# Mutating a nanobody against an Lrp/AsnC family regulator

The starting design was a 125-residue nanobody (VHH) that met its target, an Lrp/AsnC family transcriptional regulator from a Candidatus Bathyarchaeota archaeon, through CDR3. All structures and binding effects here were computed, so they should not be taken as experimental results.

Target: MIEAYVLLRIKPGQDRSVFRKVKKLKRVTEMDTVYGEYDLLIKVQVETMEDLDSFIFDTVRAIKGVERSTTLITIEPPVEGKGR

Starting nanobody: EVQLVESGGGLVEAGGSLRLSCVASGLVSSLISMAWFRQVPGQEREFVSHIIWSDGRTYYADSVKGRFTISRDNAKNAMYLQMNELKPDDTAVYYCAAATFVIRLNFNDGLYNFWGQGTQVTVSS

Folding the sequences together gives this model.
């Protein structure tokens, strides 16, 4: 099981349309709006790296209004805590 | 599919209390987050409070902190909003909302999957 954070940059005026599509995606486990160079932060859970790659390119980046995406793959720490 | 039904609204004098309820039905096992929003006609929907089911963490808008308390009853698939020290500015239609994922940074109304029909709260001076 692989977890990743994906940051999305959305075309001005298309945030509601993108939100509507992203919030229906089964692999999304967290979703928040953010300020800065990106507009939306999501957390996704997939079984393999191939599944992650397919999800990013075939599903997320295919959404009209998504201009850029950046994926950060998490490394599971051995214990719960304040890690980075 | 999930249905949300609010109840408990009404007319109350300033300084009084009301308790709102939101009962979920349908595929309730899919719900991860729930929230209260409110709206005055002609204004944008305003975030009030949010609760994450899995860990019980709660969040409040600054305007209601210390006066409102969100809670849940897992057995009844219900969420509550206890509203104390009510002010005329709290007058609004209150909506129950739910999402199938965790939200914890910015409680934007566009992120929620399901919405109730609303219940009116009117606070007289």

Numbering is sequential along each chain, not by an antibody scheme. Binder residues 101–106 lay along the target strand running from Thr29 to Thr33, while residues 108–113 reached toward the target helix carrying Arg16, Phe19 and Lys23. Each round mutated the template, meaning the best nanobody so far.

## Round 1

I103L, R104L, G110Y and N113R came first. Binder Ile103 had grazed target Met31 and Asp32, while Arg104 had formed a salt bridge with target Glu30 and a backbone hydrogen bond to Asp32. Gly110 and Asn113 had hydrogen-bonded to target Lys23.

The model suggested that these mutations left affinity far lower than before. No reliable pose emerged. Losing the salt bridge and crowding the glycine site were both plausible causes.

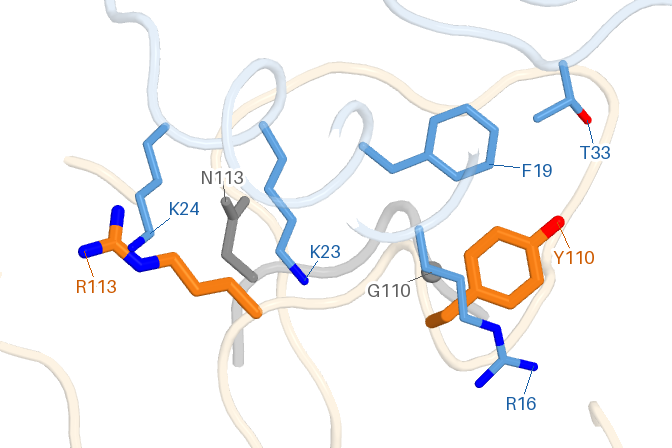
G110Y and N113R near target Arg16, Phe19 and Lys23, with old side chains gray, new ones orange and target residues blue. Each close-up shows one of several predicted models, with close polar atoms joined by dashes; the description keeps to bonds found in a majority of the models.

## Round 2

With F101Y, N108L and D109Q, the binder changed Phe101, which had packed on target Lys23 and Thr29–Met31; Asn108, on target Thr33; and Asp109, salt-bridged to target Arg16.

In predicted binding, the variant was inferior to the template. Tyr101 and Leu108 kept the packing, but neutral Gln109 made no lasting contact, which pointed to the lost charge pair.

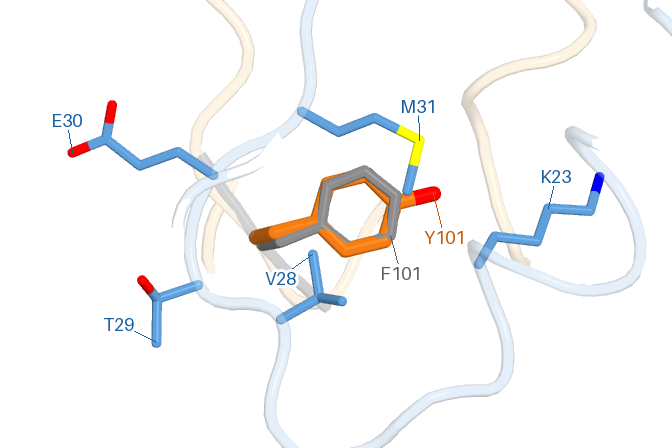
F101Y beside target Lys23 and Val28–Met31.

## Round 3

F101H and N108H put histidines at the same packing sites, one against target Lys23 and Thr29–Met31, the other against Thr33.

The computed effect on binding was favorable, and this became the template. Binder His101 kept its predecessor's partners, His108 additionally reached target Phe19, and Asn113 now packed on target Lys23. Ring contact with Phe19 may have helped, though neither histidine was tested alone.

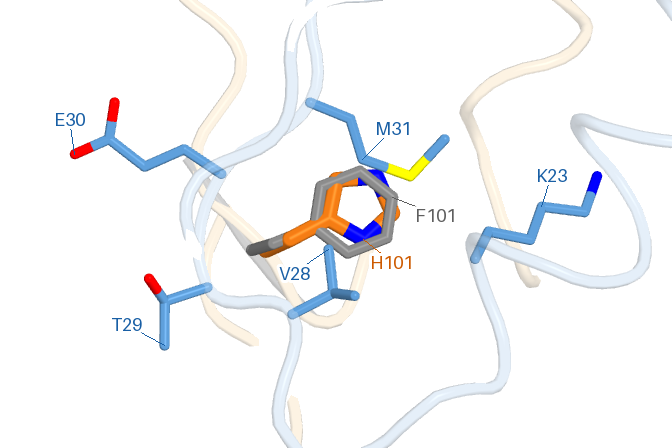
F101H beside target Lys23 and Val28–Met31.

## Round 4

V28T, R57S and N106S followed. Binder Val28 (CDR1) and Arg57 (CDR2) had no persistent target contact, whereas Asn106 had hydrogen-bonded through its backbone to target Asp32, and to the backbone of Thr33.

Predicted affinity was essentially unaltered, so the template stayed. Binder Ser106 added hydrogen bonding and packing with Thr33, and Leu111 packed on Asp32, but Arg104 lost its salt bridge to Glu30. These shifts may have cancelled out.

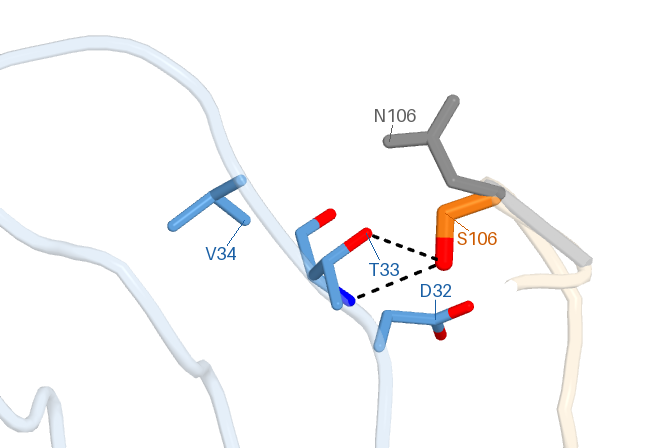
N106S beside target Asp32, Thr33 and Val34.

## Round 5

H101F, H108V and G110A altered the binder's two histidines and the glycine whose backbone bonded to target Lys23. His101 had rested on target Lys23 and Thr29–Met31, and His108 on Phe19 and Thr33.

Next to the template, the variant was predicted to bind worse. Binder Phe101 packed as before and Ala110 added contact with Arg16, but Val108 lost Phe19 and only brushed Thr33. Binder Asn113 also stopped packing on Lys23. Valine was perhaps too short to span helix and strand.

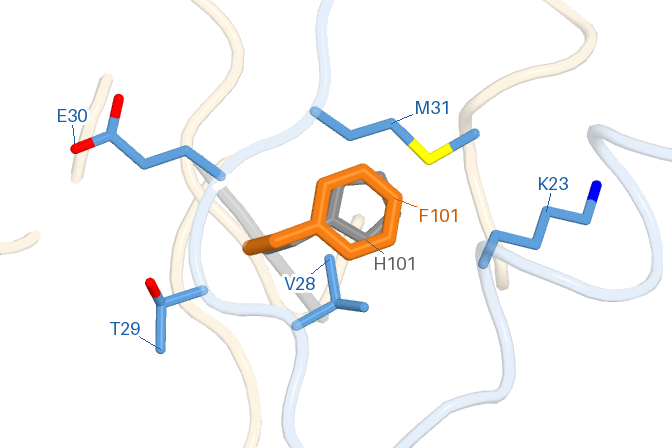
H101F beside target Lys23 and Val28–Met31.

## Round 6

L111F and Y112F changed binder Leu111, nestled against target Phe19, Met31 and Thr33, and Tyr112, whose backbone bonded to target Lys23.

The model put affinity far below the template's and found no convincing pose. A rigid ring may not have fitted the leucine's niche, although losing the tyrosine hydroxyl could also have mattered.

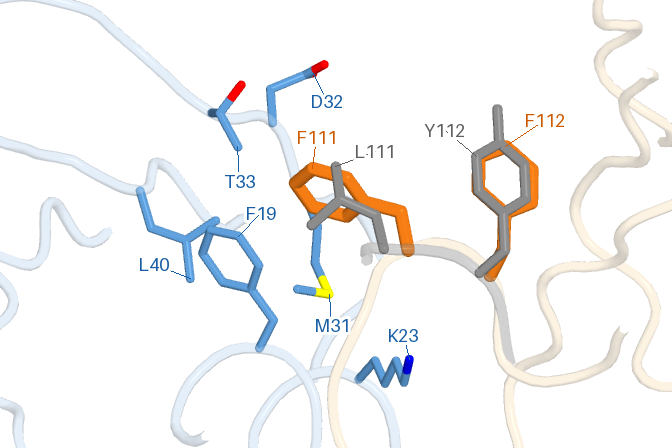
L111F and Y112F overlaid on the template's pose, near target Phe19, Lys23 and Met31–Thr33.

## Round 7

V102I, L105W and N106S all faced the target strand. Binder Val102 had paired backbone to backbone with Thr29 and Met31 and packed on Glu30. Leu105 had bonded to and packed on Asp32, and Asn106 had bonded to Asp32 and Thr33.

The variant was predicted to be a superior binder and became the template. Binder Ile102 preserved the pairing, while Trp105 extended onto target Val34 and Leu41 and hydrogen-bonded to the Thr33 backbone. Ser106 added a bond to Asp32 and packing on Asp32 and Thr33, and Leu111 packed on Asp32. The indole's hydrophobic reach was an appealing explanation, but it was not isolated.

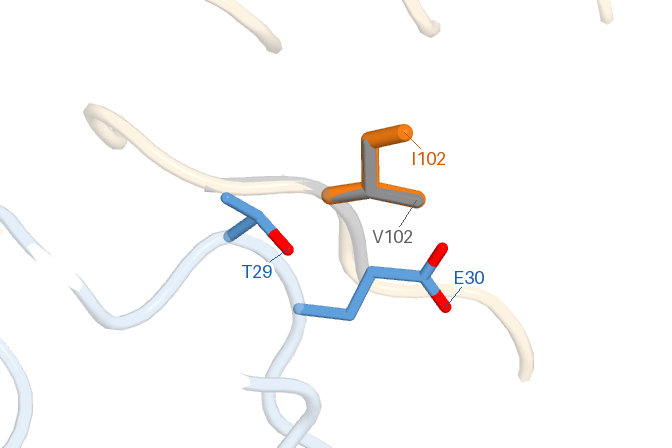
V102I beside target Thr29 and Glu30.

## Round 8

V28T and H101F changed binder Val28, clear of the target, and His101, now packed on target Lys23, Thr29 and Met31.

The modelled effect on binding was about neutral, and neither was kept. Contacts at both positions were unchanged, suggesting that either ring could serve at 101.

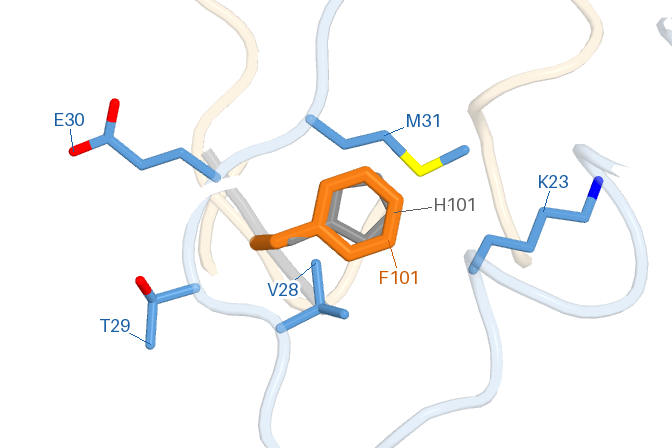
H101F beside target Lys23 and Val28–Met31.

## Round 9

Next came I103V, S106I and Y112I. Binder Ile103 had skimmed target Met31 and Asp32, Ser106 had bonded to and packed on Asp32 and Thr33, and Tyr112 had made its backbone bond to Lys23.

Predicted affinity was severely compromised, with no dependable pose. Branched, nonpolar isoleucine probably suited the polar site at 106 poorly, though the other mutations might have disturbed the loop's shape.

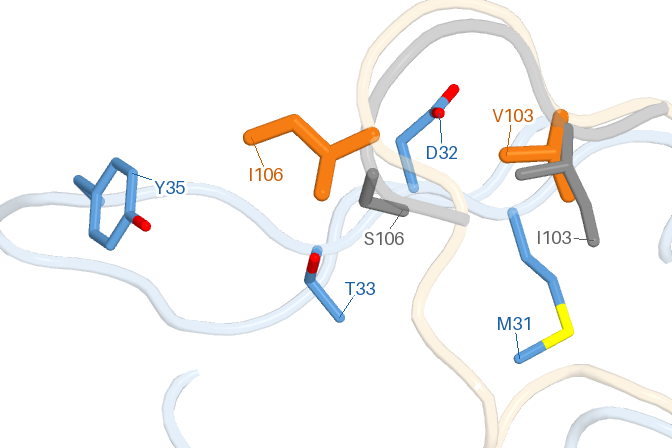
S106I and I103V near target Met31–Thr33 and Tyr35.

## Round 10

H101T, I102V, S106N and N113S were combined. Binder His101 had packed on target Lys23, Thr29 and Met31, and Ile102 had paired with the strand. Ser106 had engaged target Asp32 and Thr33, and Asn113 the Lys23 backbone.

Compared with the template, this variant was expected to bind much worse. Binder Val102 kept the pairing, but Thr101 lost Lys23 while touching target Val28 and Glu30, and Ser113 only grazed Lys23. Asn106 lost the extra Asp32 contacts, and Trp105 lost Leu41. The grip apparently loosened on both helix and strand.

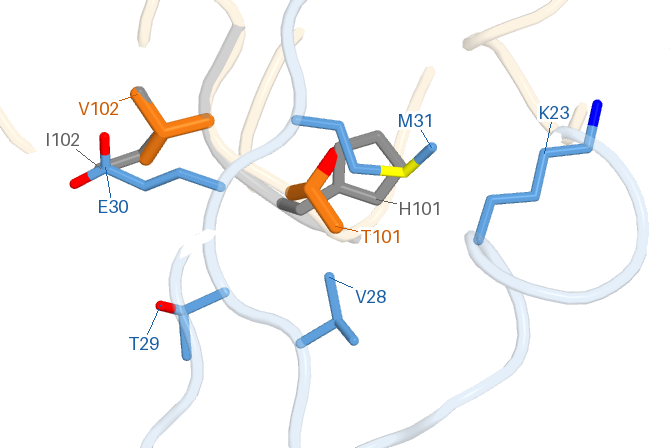
H101T and I102V beside target Lys23 and Val28–Met31.

## Round 11

S33A and H101F changed binder Ser33, a CDR1 residue without stable target contact, and His101, on target Lys23, Thr29 and Met31.

The model suggested much lower affinity than before. Binder Phe101 added packing on Glu30 and Leu111 lost Asp32, which hardly explained the drop. Since H101F was tolerated in round 8, suspicion fell on S33A, perhaps through lost support for CDR3.

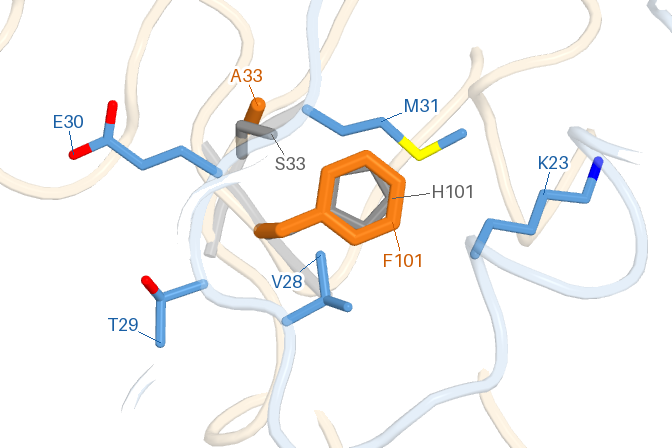
H101F and S33A, shown with target Lys23 and Val28–Met31.

## Round 12

R104G, F107Y and G110R replaced binder Arg104, the partner of target Glu30 and Asp32; Phe107, which brushed Asp32; and Gly110, bonded to Lys23.

As modelled, the binder was greatly inferior to the template and had no trustworthy pose. Glycine could not form the Glu30 salt bridge, and arginine at 110 would presumably have faced repulsion from target Arg16 and Lys23.

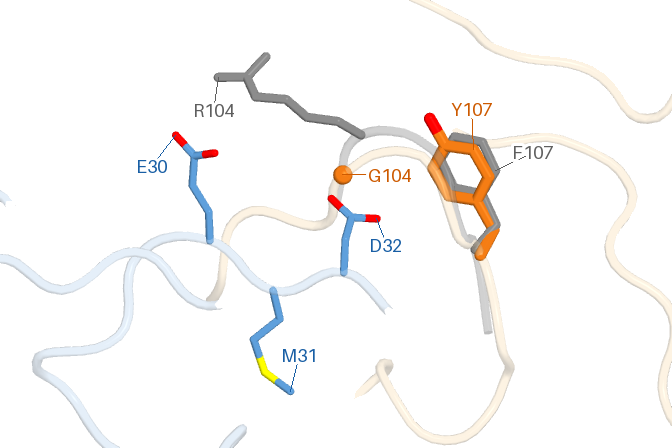
R104G and F107Y overlaid on the template's pose, near target Glu30–Asp32.

## Round 13

V28T, I52R, W53V and H101F were tried together. Binder Val28 and the CDR2 residues Ile52 and Trp53 had made no sustained target contact, while His101 had packed on target Lys23, Thr29 and Met31.

The predicted effect was favorable, and all four entered the template. Binder Phe101 added packing on Glu30, and the others stayed off the target. V28T with H101F had been neutral in round 8, which implicated the CDR2 pair, though the contacts offered no mechanism.

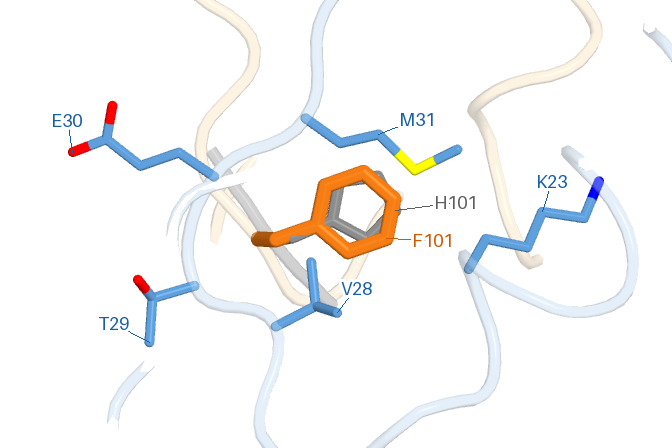
H101F beside target Lys23 and Val28–Met31.

## Round 14

I102Y, R104E and W105N changed binder Ile102, paired with target Thr29 and Met31; Arg104, bridged to Glu30; and Trp105, spread over Asp32, Val34 and Leu41.

Computed affinity was heavily compromised. Binder Tyr102 kept the pairing, but Glu104 and Asn105 retained only backbone bonds to Asp32, and Ser106 traded Asp32 packing for a Thr33 bond. Placing an acid near an acidic strand and removing the hydrophobic cover probably both hurt.

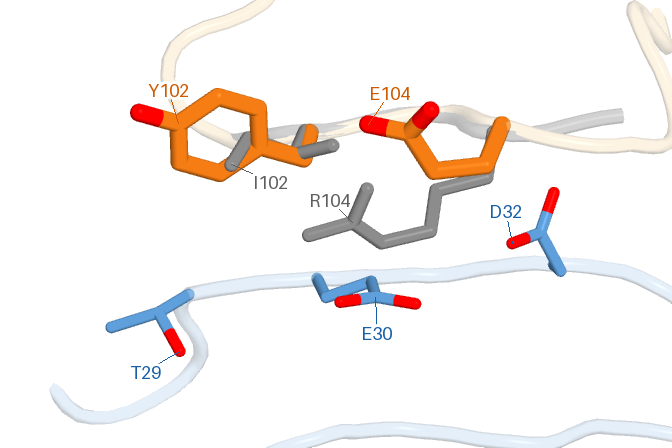
I102Y and R104E beside target Thr29, Glu30 and Asp32.

## Round 15

F101A, R104G, S106W and N113W ranged across CDR3. Binder Phe101 had packed on target Lys23 and Thr29–Met31, Arg104 had bridged to Glu30, Ser106 had held Asp32 and Thr33, and Asn113 had bonded to Lys23.

Next to the template, predicted binding was far worse, and no pose was convincing. Stripping two long side chains while enlarging two small polar ones left several possible culprits.

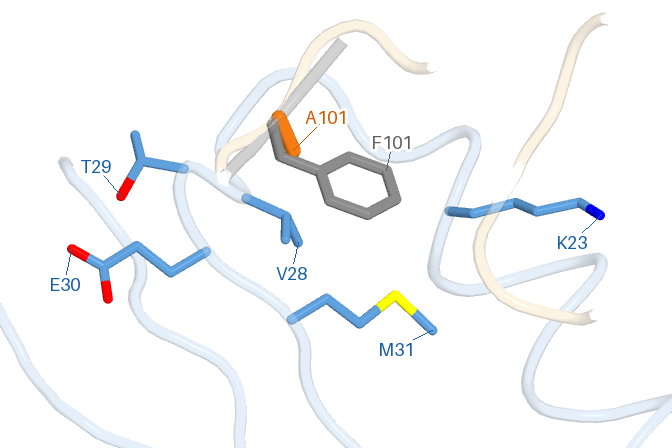
F101A overlaid on the template's pose, near target Lys23 and Val28–Met31.

## Round 16

R52I, W105L and S106N restored starting residues. Binder Arg52 had stayed off the target, Trp105 had reached target Val34 and Leu41, and Ser106 had engaged Asp32 and Thr33.

The model indicated lower affinity than before. Binder Leu105 lost Val34, Leu41 and its Thr33 bond, while Asn106 lost its packing and the extra Asp32 bond. This supported the tryptophan–serine pair, although R52I could have contributed.

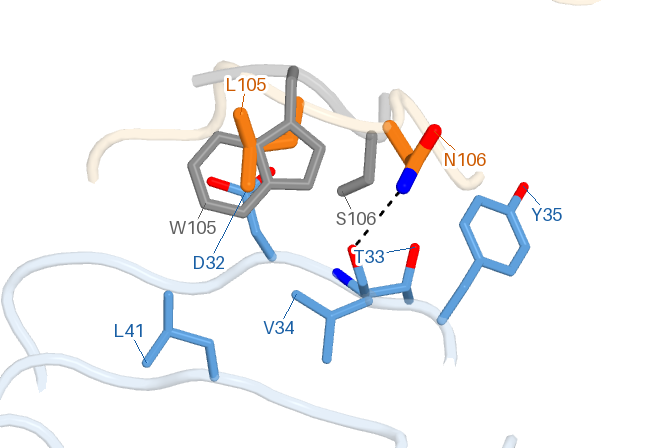
W105L and S106N near target Asp32–Tyr35 and Leu41.

## Round 17

I103F and G110K enlarged binder Ile103, at the fringe of target Met31 and Asp32, and Gly110, backbone-bonded to target Lys23.

In predicted binding, the variant was far inferior. Binder Phe103 remained marginal, while Lys110 kept its bond and packed on target Arg16 and Phe19, bringing like charges together. Binder Ser106 gained a Thr33 bond, but Asp109 lost Arg16, His108 lost Phe19 and Trp105 lost Val34. The lysine probably displaced useful contacts through bulk and repulsion.

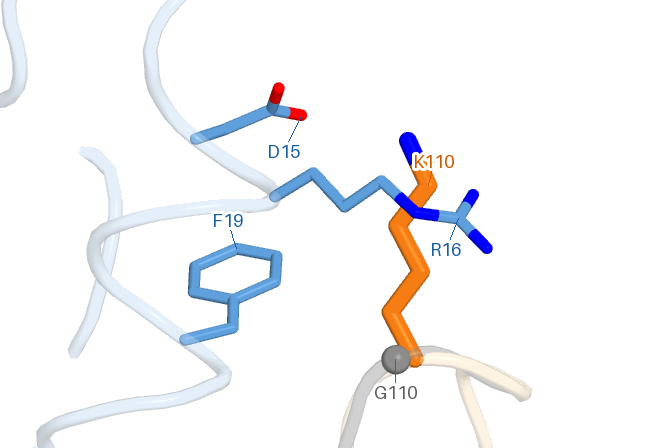
G110K near target Asp15, Arg16 and Phe19.

## Round 18

F101Y, W105L and S106N changed binder Phe101, on target Lys23 and Thr29–Met31; Trp105, on Asp32, Val34 and Leu41; and Ser106, on Asp32 and Thr33.

The computed effect was strongly detrimental. Binder Leu105 and Asn106 shed the same contacts as in round 16, while Tyr101 additionally touched target Val28. The steeper drop hinted that the hydroxyl was unwelcome, but the two variants also differed at 52.

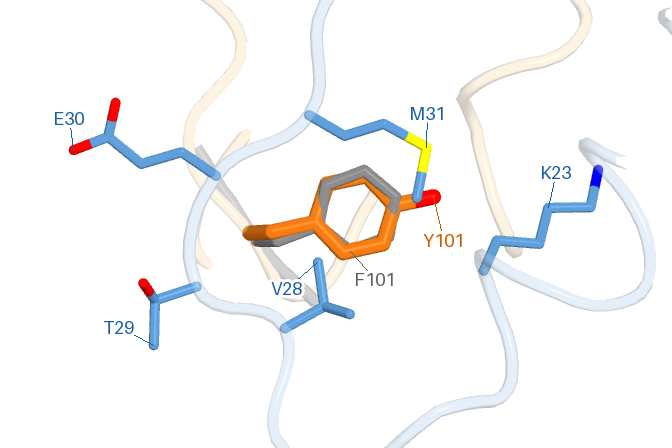
F101Y beside target Lys23 and Val28–Met31.

## The best design and what this target wants

The round 13 design was the best, predicted to bind far better than the start, with a confidently modelled interface. It carried V28T, I52R, W53V, V102I, L105W, N106S and N108H.

Final nanobody: EVQLVESGGGLVEAGGSLRLSCVASGLTSSLISMAWFRQVPGQEREFVSHIRVSDGRTYYADSVKGRFTISRDNAKNAMYLQMNELKPDDTAVYYCAAATFIIRWSFHDGLYNFWGQGTQVTVSS

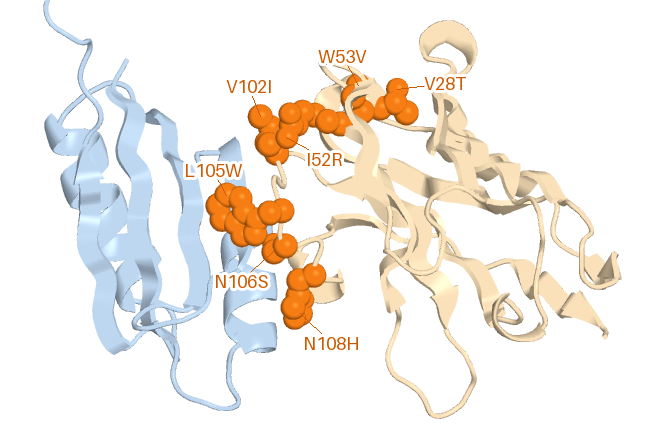
The final complex, with the target pale blue, the binder pale orange and side chains that differ from the start as orange spheres.

Most mutations came in groups, so individual preferences remain inferences. Along the target strand, the predictions favored phenylalanine or histidine at binder position 101, isoleucine at 102 pairing with Thr29 and Met31, and arginine at 104 opposite Glu30. They also favored tryptophan at 105 covering Val34 and Leu41, with a small, polar serine at 106 against Asp32 and Thr33.

Toward the target helix, they favored binder His108 and Leu111 against Phe19, Asp109 opposite Arg16, and Gly110, Tyr112 and Asn113 bonding to Lys23. Away from the interface, they favored keeping binder Ser33 and the Arg52–Val53 pair.

The predictions argued against removing either salt bridge, shrinking 101 or 105, putting bulky hydrophobic residues at 106 or a ring at 111, and placing anything large or positive at 110 beside the target's basic helix.